User: An arginine on one helix of my target, a diguanylate cyclase from Paludibacterium denitrificans, is ringed by side chains from an 82-residue minibinder. How does the rest of the interface look?

Target: MCNKAHLLFIDLDGFKPINDQLGHEAGDQALIEVARRLKCTVGKNDFIGRLGGDEFVVILTQTTDHEDALSMARTLISAISIPMHILSAKIPRTLGASIGIVAISPGARNSNHDTDRSRSRNVSSETLG

Starting binder: ESEFRKSAKFEAKMIKEGKPHGYKDSEKLKELKSMSDEELVDYLEKDLKEAKKEFGEADAFYGPPKSIFLGIIFNALSLLHQ

Expert: That is target R36, met by binder Y23, D47, L48 and A51. A short binder strand pairs with target I48 and R50, and the binder's fourth helix covers a hydrophobic face of the target's sheet. Every structure and binding outcome here is predicted, with nothing measured.

User: Call the best design so far the incumbent, and build and judge each variant on it. What do the binder mutations G22->P and A60->S do?

Expert: Loop residue G22 grazes target R36, R37, C40 and I82, while strand residue A60 pairs backbones with target R50. The modelled interaction gets stronger, making this the incumbent. P22 rests against target R37, A79 and I82, and S60 keeps the pairing. Proline may add surface and stiffen the loop, though neither mutation is tested alone.

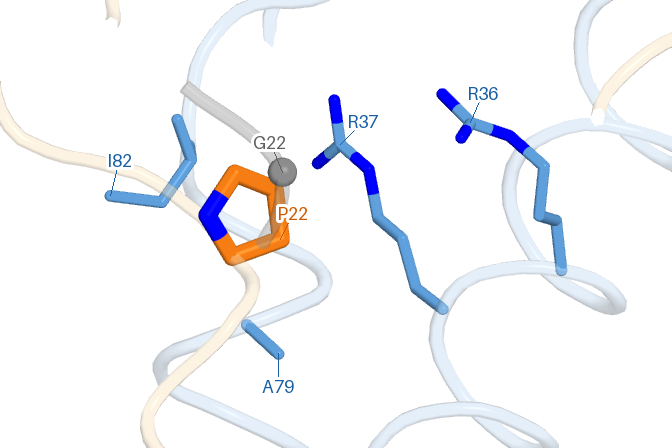
G22->P, with the old side chain gray, the new one orange, and target R36, R37, A79 and I82 blue. Here and below, any dashes link polar atoms that lie close in one sampled model; the description keeps to bonds found in a majority of the models.

User: What about K52->S with A58->G?

Expert: K52, on the third helix, leans on target I32, and loop residue A58 skims target R50 and G53. The pair is predicted to be very harmful, leaving no reliable pose. Lost packing or a floppier loop could be responsible.

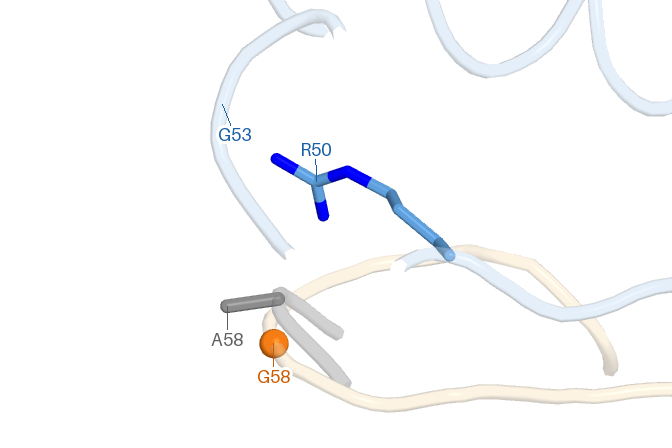
A58->G beside target R50 and G53.

User: And F55->N?

Expert: F55, on the third helix, lies against target A35 and I48, and its backbone hydrogen-bonds to target R50. By the model, this variant is far less likely to bind and has no clear placement. Small, polar asparagine probably cannot cover that hydrophobic patch.

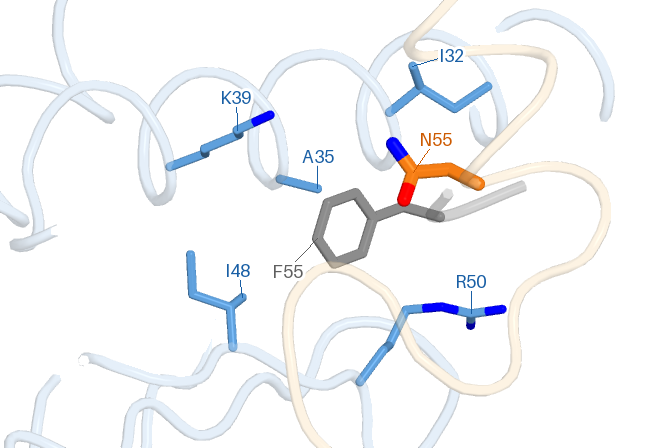
F55->N among target I32, A35, K39, I48 and R50.

User: How does E3->D fare?

Expert: E3, near the binder's N-terminus, touches target L87. Shortening it is predicted to be harmless but no gain, so the incumbent stays. D3 keeps both the contact and the charge, which may be why.

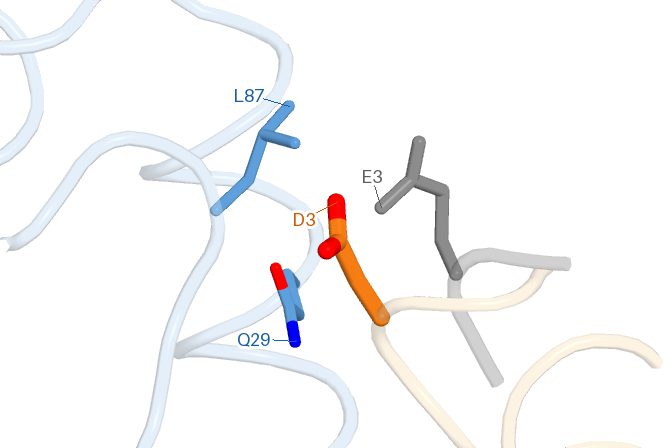
E3->D near target Q29 and L87.

User: What happens with E57->W?

Expert: E57, in the loop before the strand, only brushes target R50. The modelled interaction gets weaker, and the pose becomes uncertain. A bulky ring may suit this turn poorly, but so light a contact explains little.

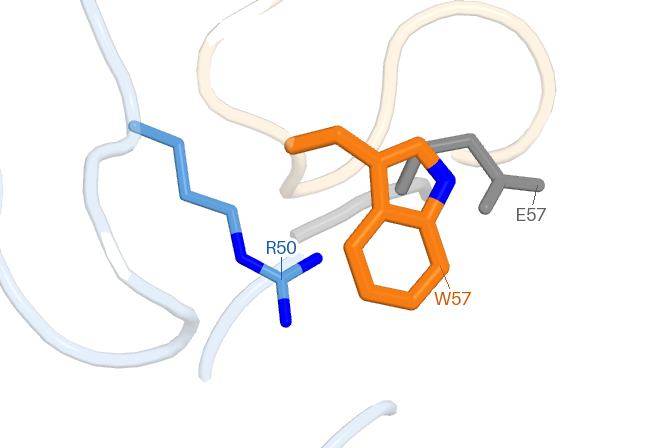
E57->W laid onto the earlier design's pose, near target R50.

User: And F10->M with D59->P?

Expert: F10, on the first helix, meets target H85 and P92, while loop residue D59 hydrogen-bonds to the backbone of target G52. Predicted binding is about unchanged, and neither mutation is kept. M10 retains only target H85 and P59 loses the hydrogen bond, but binder A58 settles against target R50 and G52, perhaps compensating.

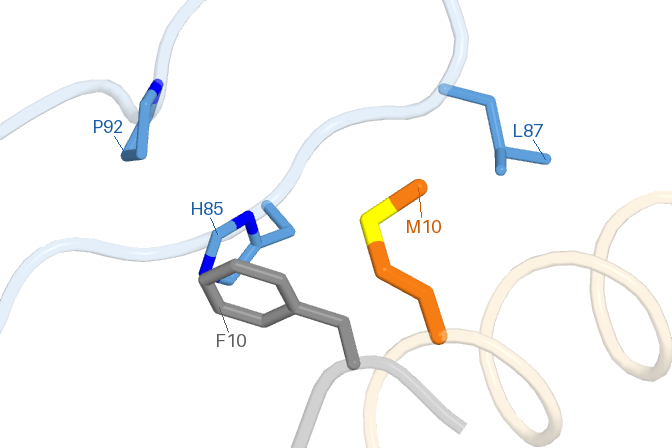
F10->M beside target H85, L87 and P92.

User: What does E57->S do?

Expert: It replaces the same glutamate at the edge of target R50. The swap is predicted to be harmless, without displacing the incumbent. Serine makes equally faint contact, suggesting that the charge is dispensable here.

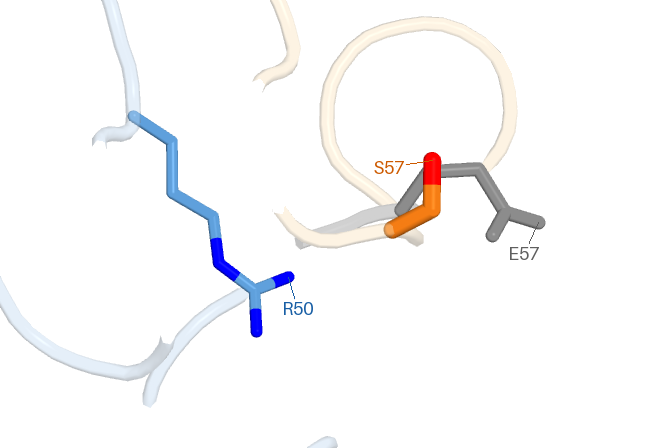
E57->S near target R50.

User: Suppose E3->T, A58->I, S60->E and F69->L come together.

Expert: E3 touches target L87, A58 skims target R50 and G53, and S60 pairs with target R50. F69, on the fourth helix, nestles among target F47, I48, G49, V57 and I59. The modelled interaction gets much weaker, with no dependable pose. Leucine may underfill the ring's site, but the other mutations could share the blame.

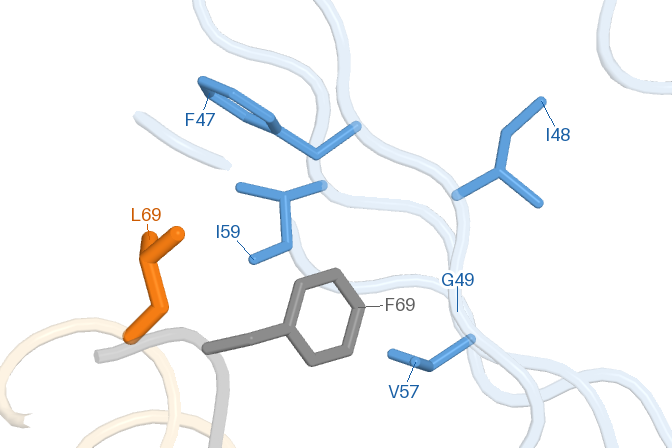
F69->L among target F47, I48, G49, V57 and I59.

User: What about P64->L?

Expert: P64, in the loop after the strand, sits against target F47. This mutation is predicted to be very helpful and joins the incumbent. L64 keeps the same partner, while binder K24 gains target A79 and binder A76 loses target L7. Leucine's reach may cover the aromatic ring better, or the loop may relax; the contacts alone do not explain so large a gain.

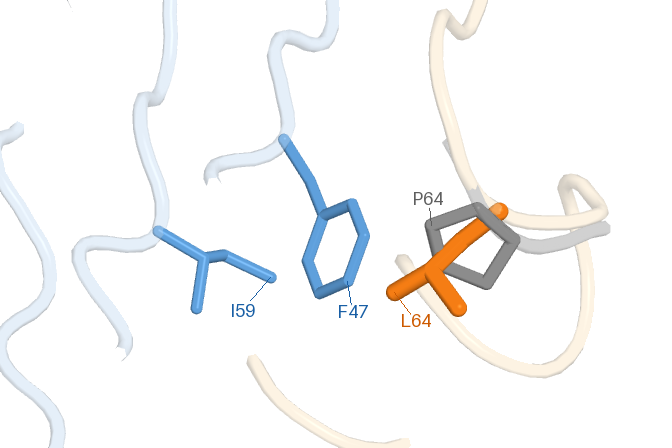
P64->L beside target F47 and I59.

User: And A51->L?

Expert: A51, on the third helix, abuts target R36. The variant is less likely to bind, by the model. L51 also reaches target A35, but binder D47 loses its packing and salt bridge with target R36. The extra bulk probably disturbs the arginine.

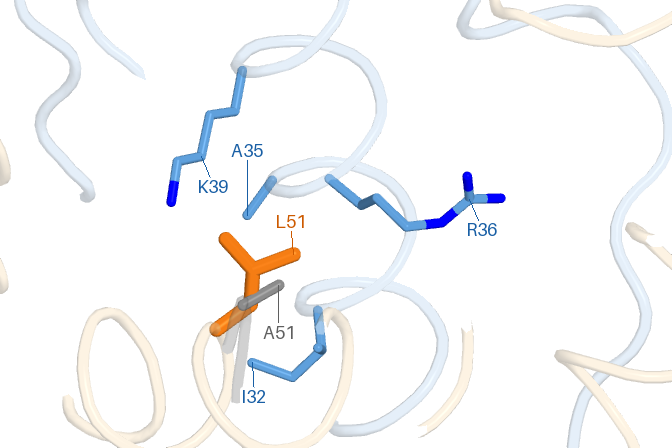
A51->L among target I32, A35, R36 and K39.

User: How about A58->F with F69->R?

Expert: A58 now makes backbone hydrogen bonds with target G52 and G53, and F69 covers the target sheet around V57. Together they are predicted to be very harmful, and no convincing pose emerges. Burying a charge on that hydrophobic face is a plausible cause, though a crowded loop could contribute.

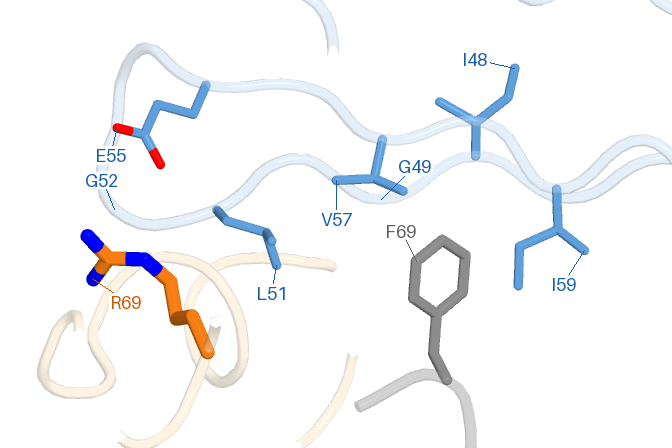
F69->R laid onto the earlier design's pose, with target I48, G49, L51, G52, E55, V57 and I59.

User: And D47->L with L80->Q?

Expert: D47, on the third helix, forms the salt bridge to target R36, and L80, on the fourth, contacts target V102 and V123. Binding becomes far less likely, by the model, and the binder cannot be placed reliably. One mutation removes a charge partner and the other makes a greasy contact polar, so either might matter.

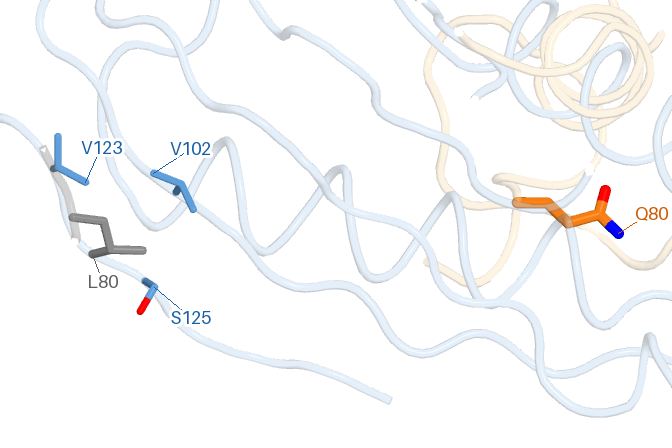
L80->Q laid onto the earlier design's pose, near target V102, V123 and S125.

User: What does F10->Y do?

Expert: F10 currently lies against target M84, H85 and P92. The added hydroxyl is predicted to be harmless, but the incumbent stands. Y10 loses target M84 and keeps the others, so the rings probably do similar work.

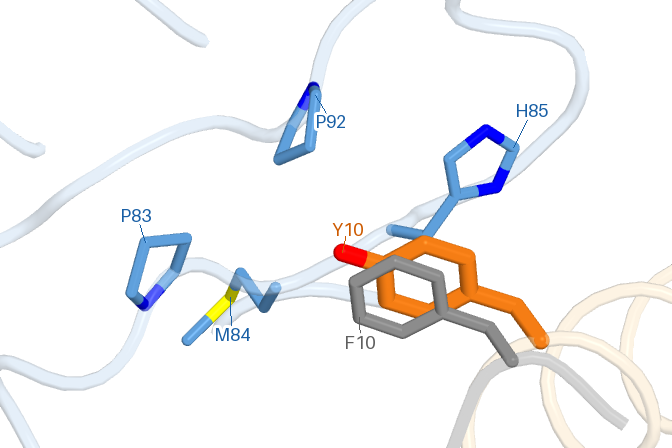
F10->Y beside target P83, M84, H85 and P92.

User: What if F10->Y comes with K6->L, A58->P and I73->V?

Expert: F10 has those same partners, and its helix neighbour K6 grazes target H85. A58 bonds to the backbone of target G52 and G53, and I73, on the fourth helix, meets target F9 and V57. The modelled interaction gets stronger, and all four enter the incumbent.

L6 brushes target H85 and L87, Y10 holds target H85 and P92, P58 preserves the backbone bonds, and V73 keeps only target F9. Proline may preshape the turn, but the credit cannot be assigned, and tyrosine alone is neutral.

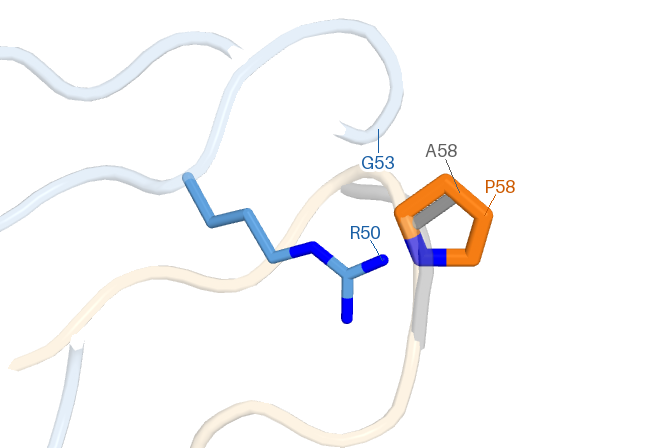
A58->P beside target R50 and G53.

User: How do S60->V and L64->V fare?

Expert: S60 pairs with target R50, and L64 rests on target F47. By the model, this variant is far less likely to bind. Both contacts survive, although binder E57 loses a backbone hydrogen bond to target R50 and binder K24 stops packing against target S78 and A79. Short, branched valines may shift the strand or cover the ring less well, but their effects cannot be separated.

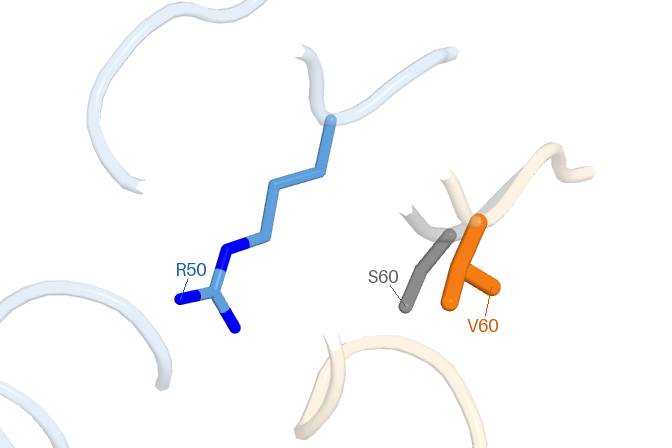
S60->V beside target R50.

User: And M14->K with K24->P?

Expert: M14, on the first helix, has no consistent partner. Loop residue K24 lies along target T75, S78 and A79, hydrogen-bonding to the serine. The combination is predicted to be harmful. P24 merely skims target T41 and T75, while K14 bonds to the backbone of target P83 but approaches target R37. Charge repulsion and lost loop contacts are both plausible costs.

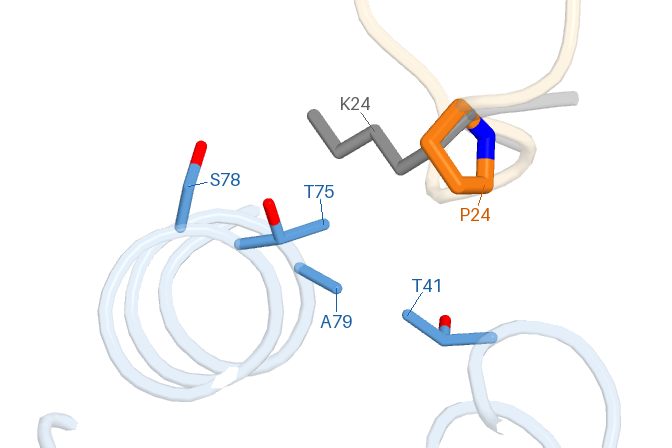
K24->P near target T41, T75, S78 and A79.

User: What about H21->F, F55->D, Y62->A and G63->A?

Expert: Loop residues H21 and G63 lightly touch target I82 and F47, respectively. F55 covers target A35 and I48, and strand residue Y62 lies against target K39 and I48, pairing backbones with the latter. The modelled interaction gets far weaker, with no trustworthy pose. Losing both aromatic rings is the likely trouble, consistent with F55->N.

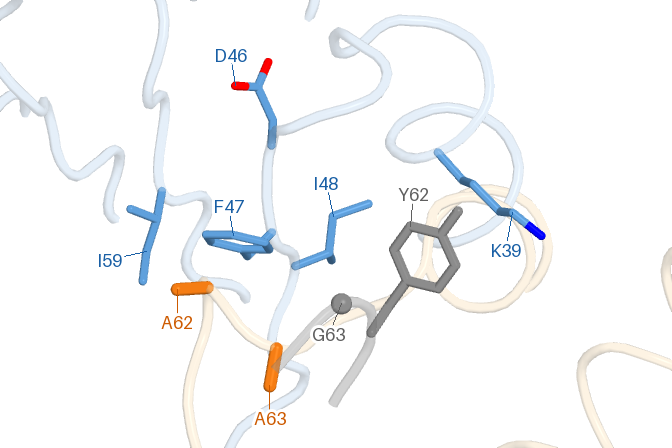
Y62->A and G63->A laid onto the earlier design's pose, with target K39, D46, F47, I48 and I59.

User: What happens with A51->Q?

Expert: This is again the alanine against target R36. Glutamine is predicted to be very harmful. Q51 still touches the arginine, but binder P22 loses target A79, and binder K24 loses its hydrogen bond to target S78. Taken with leucine's result, this suggests room for only a small side chain.

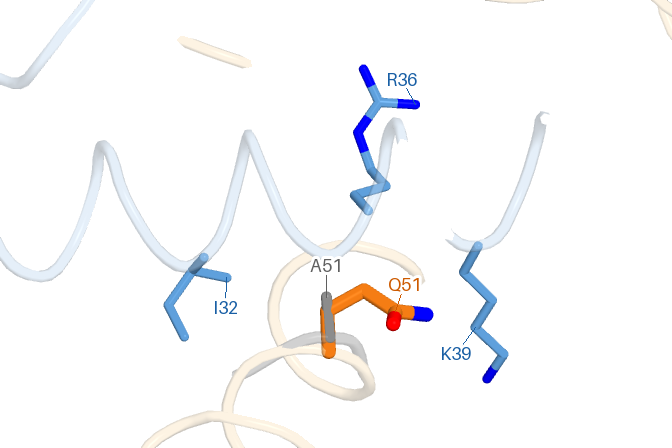
A51->Q among target I32, R36 and K39.

User: And E3->R with P20->Y?

Expert: E3 now sits near the like-charged target E25, and loop residue P20 grazes target I82. The variant is less likely to bind, by the model. R3 meets target L87 and Y20 rests on target I82, but binder K24 lets go of target S78 and A79. That loss may outweigh any relief from repulsion.

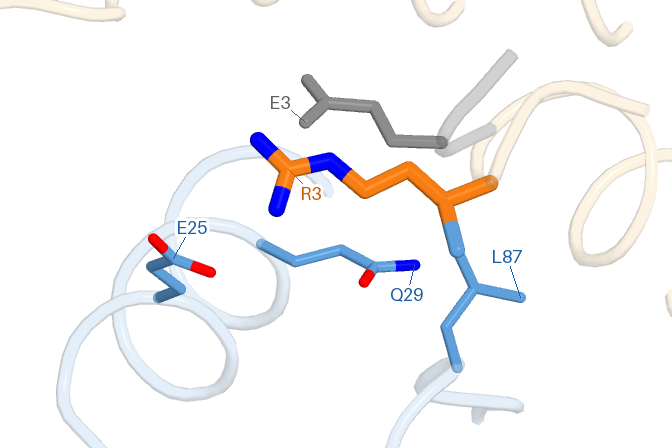
E3->R near target E25, Q29 and L87.

User: Which design comes out best overall?

Expert: The incumbent carrying K6->L, F10->Y, G22->P, A58->P, A60->S, P64->L and I73->V. By the model, it is far more likely to bind than the start, and its interface is confidently predicted.

Final binder: ESEFRLSAKYEAKMIKEGKPHPYKDSEKLKELKSMSDEELVDYLEKDLKEAKKEFGEPDSFYGLPKSIFLGIVFNALSLLHQ

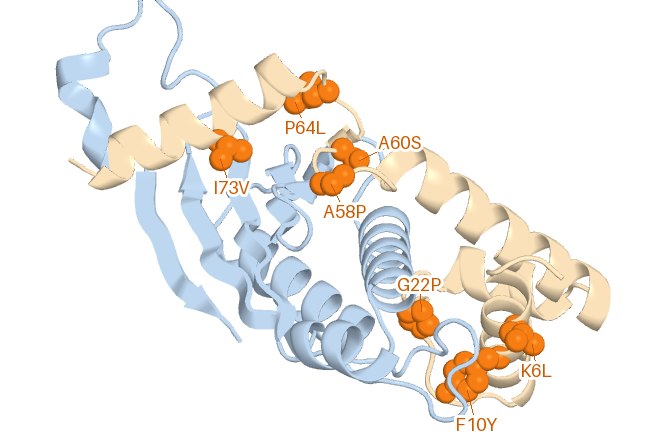
The whole final complex, with the target pale blue, the binder pale orange, and side chains that differ from the start as orange spheres.

User: So what does this target want from a binder?

Expert: The predictions favor hydrophobic cover around its sheet. The clearest evidence is for binder F55 against target A35 and I48, and binder L64 against target F47. Aromatics at binder 62 and 69 and leucine at 80 also look important, though they change only alongside other mutations. The binder's strand and preceding turn supply backbone hydrogen bonds to target I48, R50, G52 and G53.

Around target R36, the predictions favor a small alanine at binder 51 and, less certainly, an acidic partner at 47. Binder prolines at 22 and 58 belong to helpful combinations, while several weaker variants loosen binder K24 from target S78. Binder positions 3, 10 and 57 tolerate modest swaps.

They argue against bulk at binder 51, tryptophan at 57, and polar or charged replacements in the hydrophobic contacts at 55 and probably 69 and 80.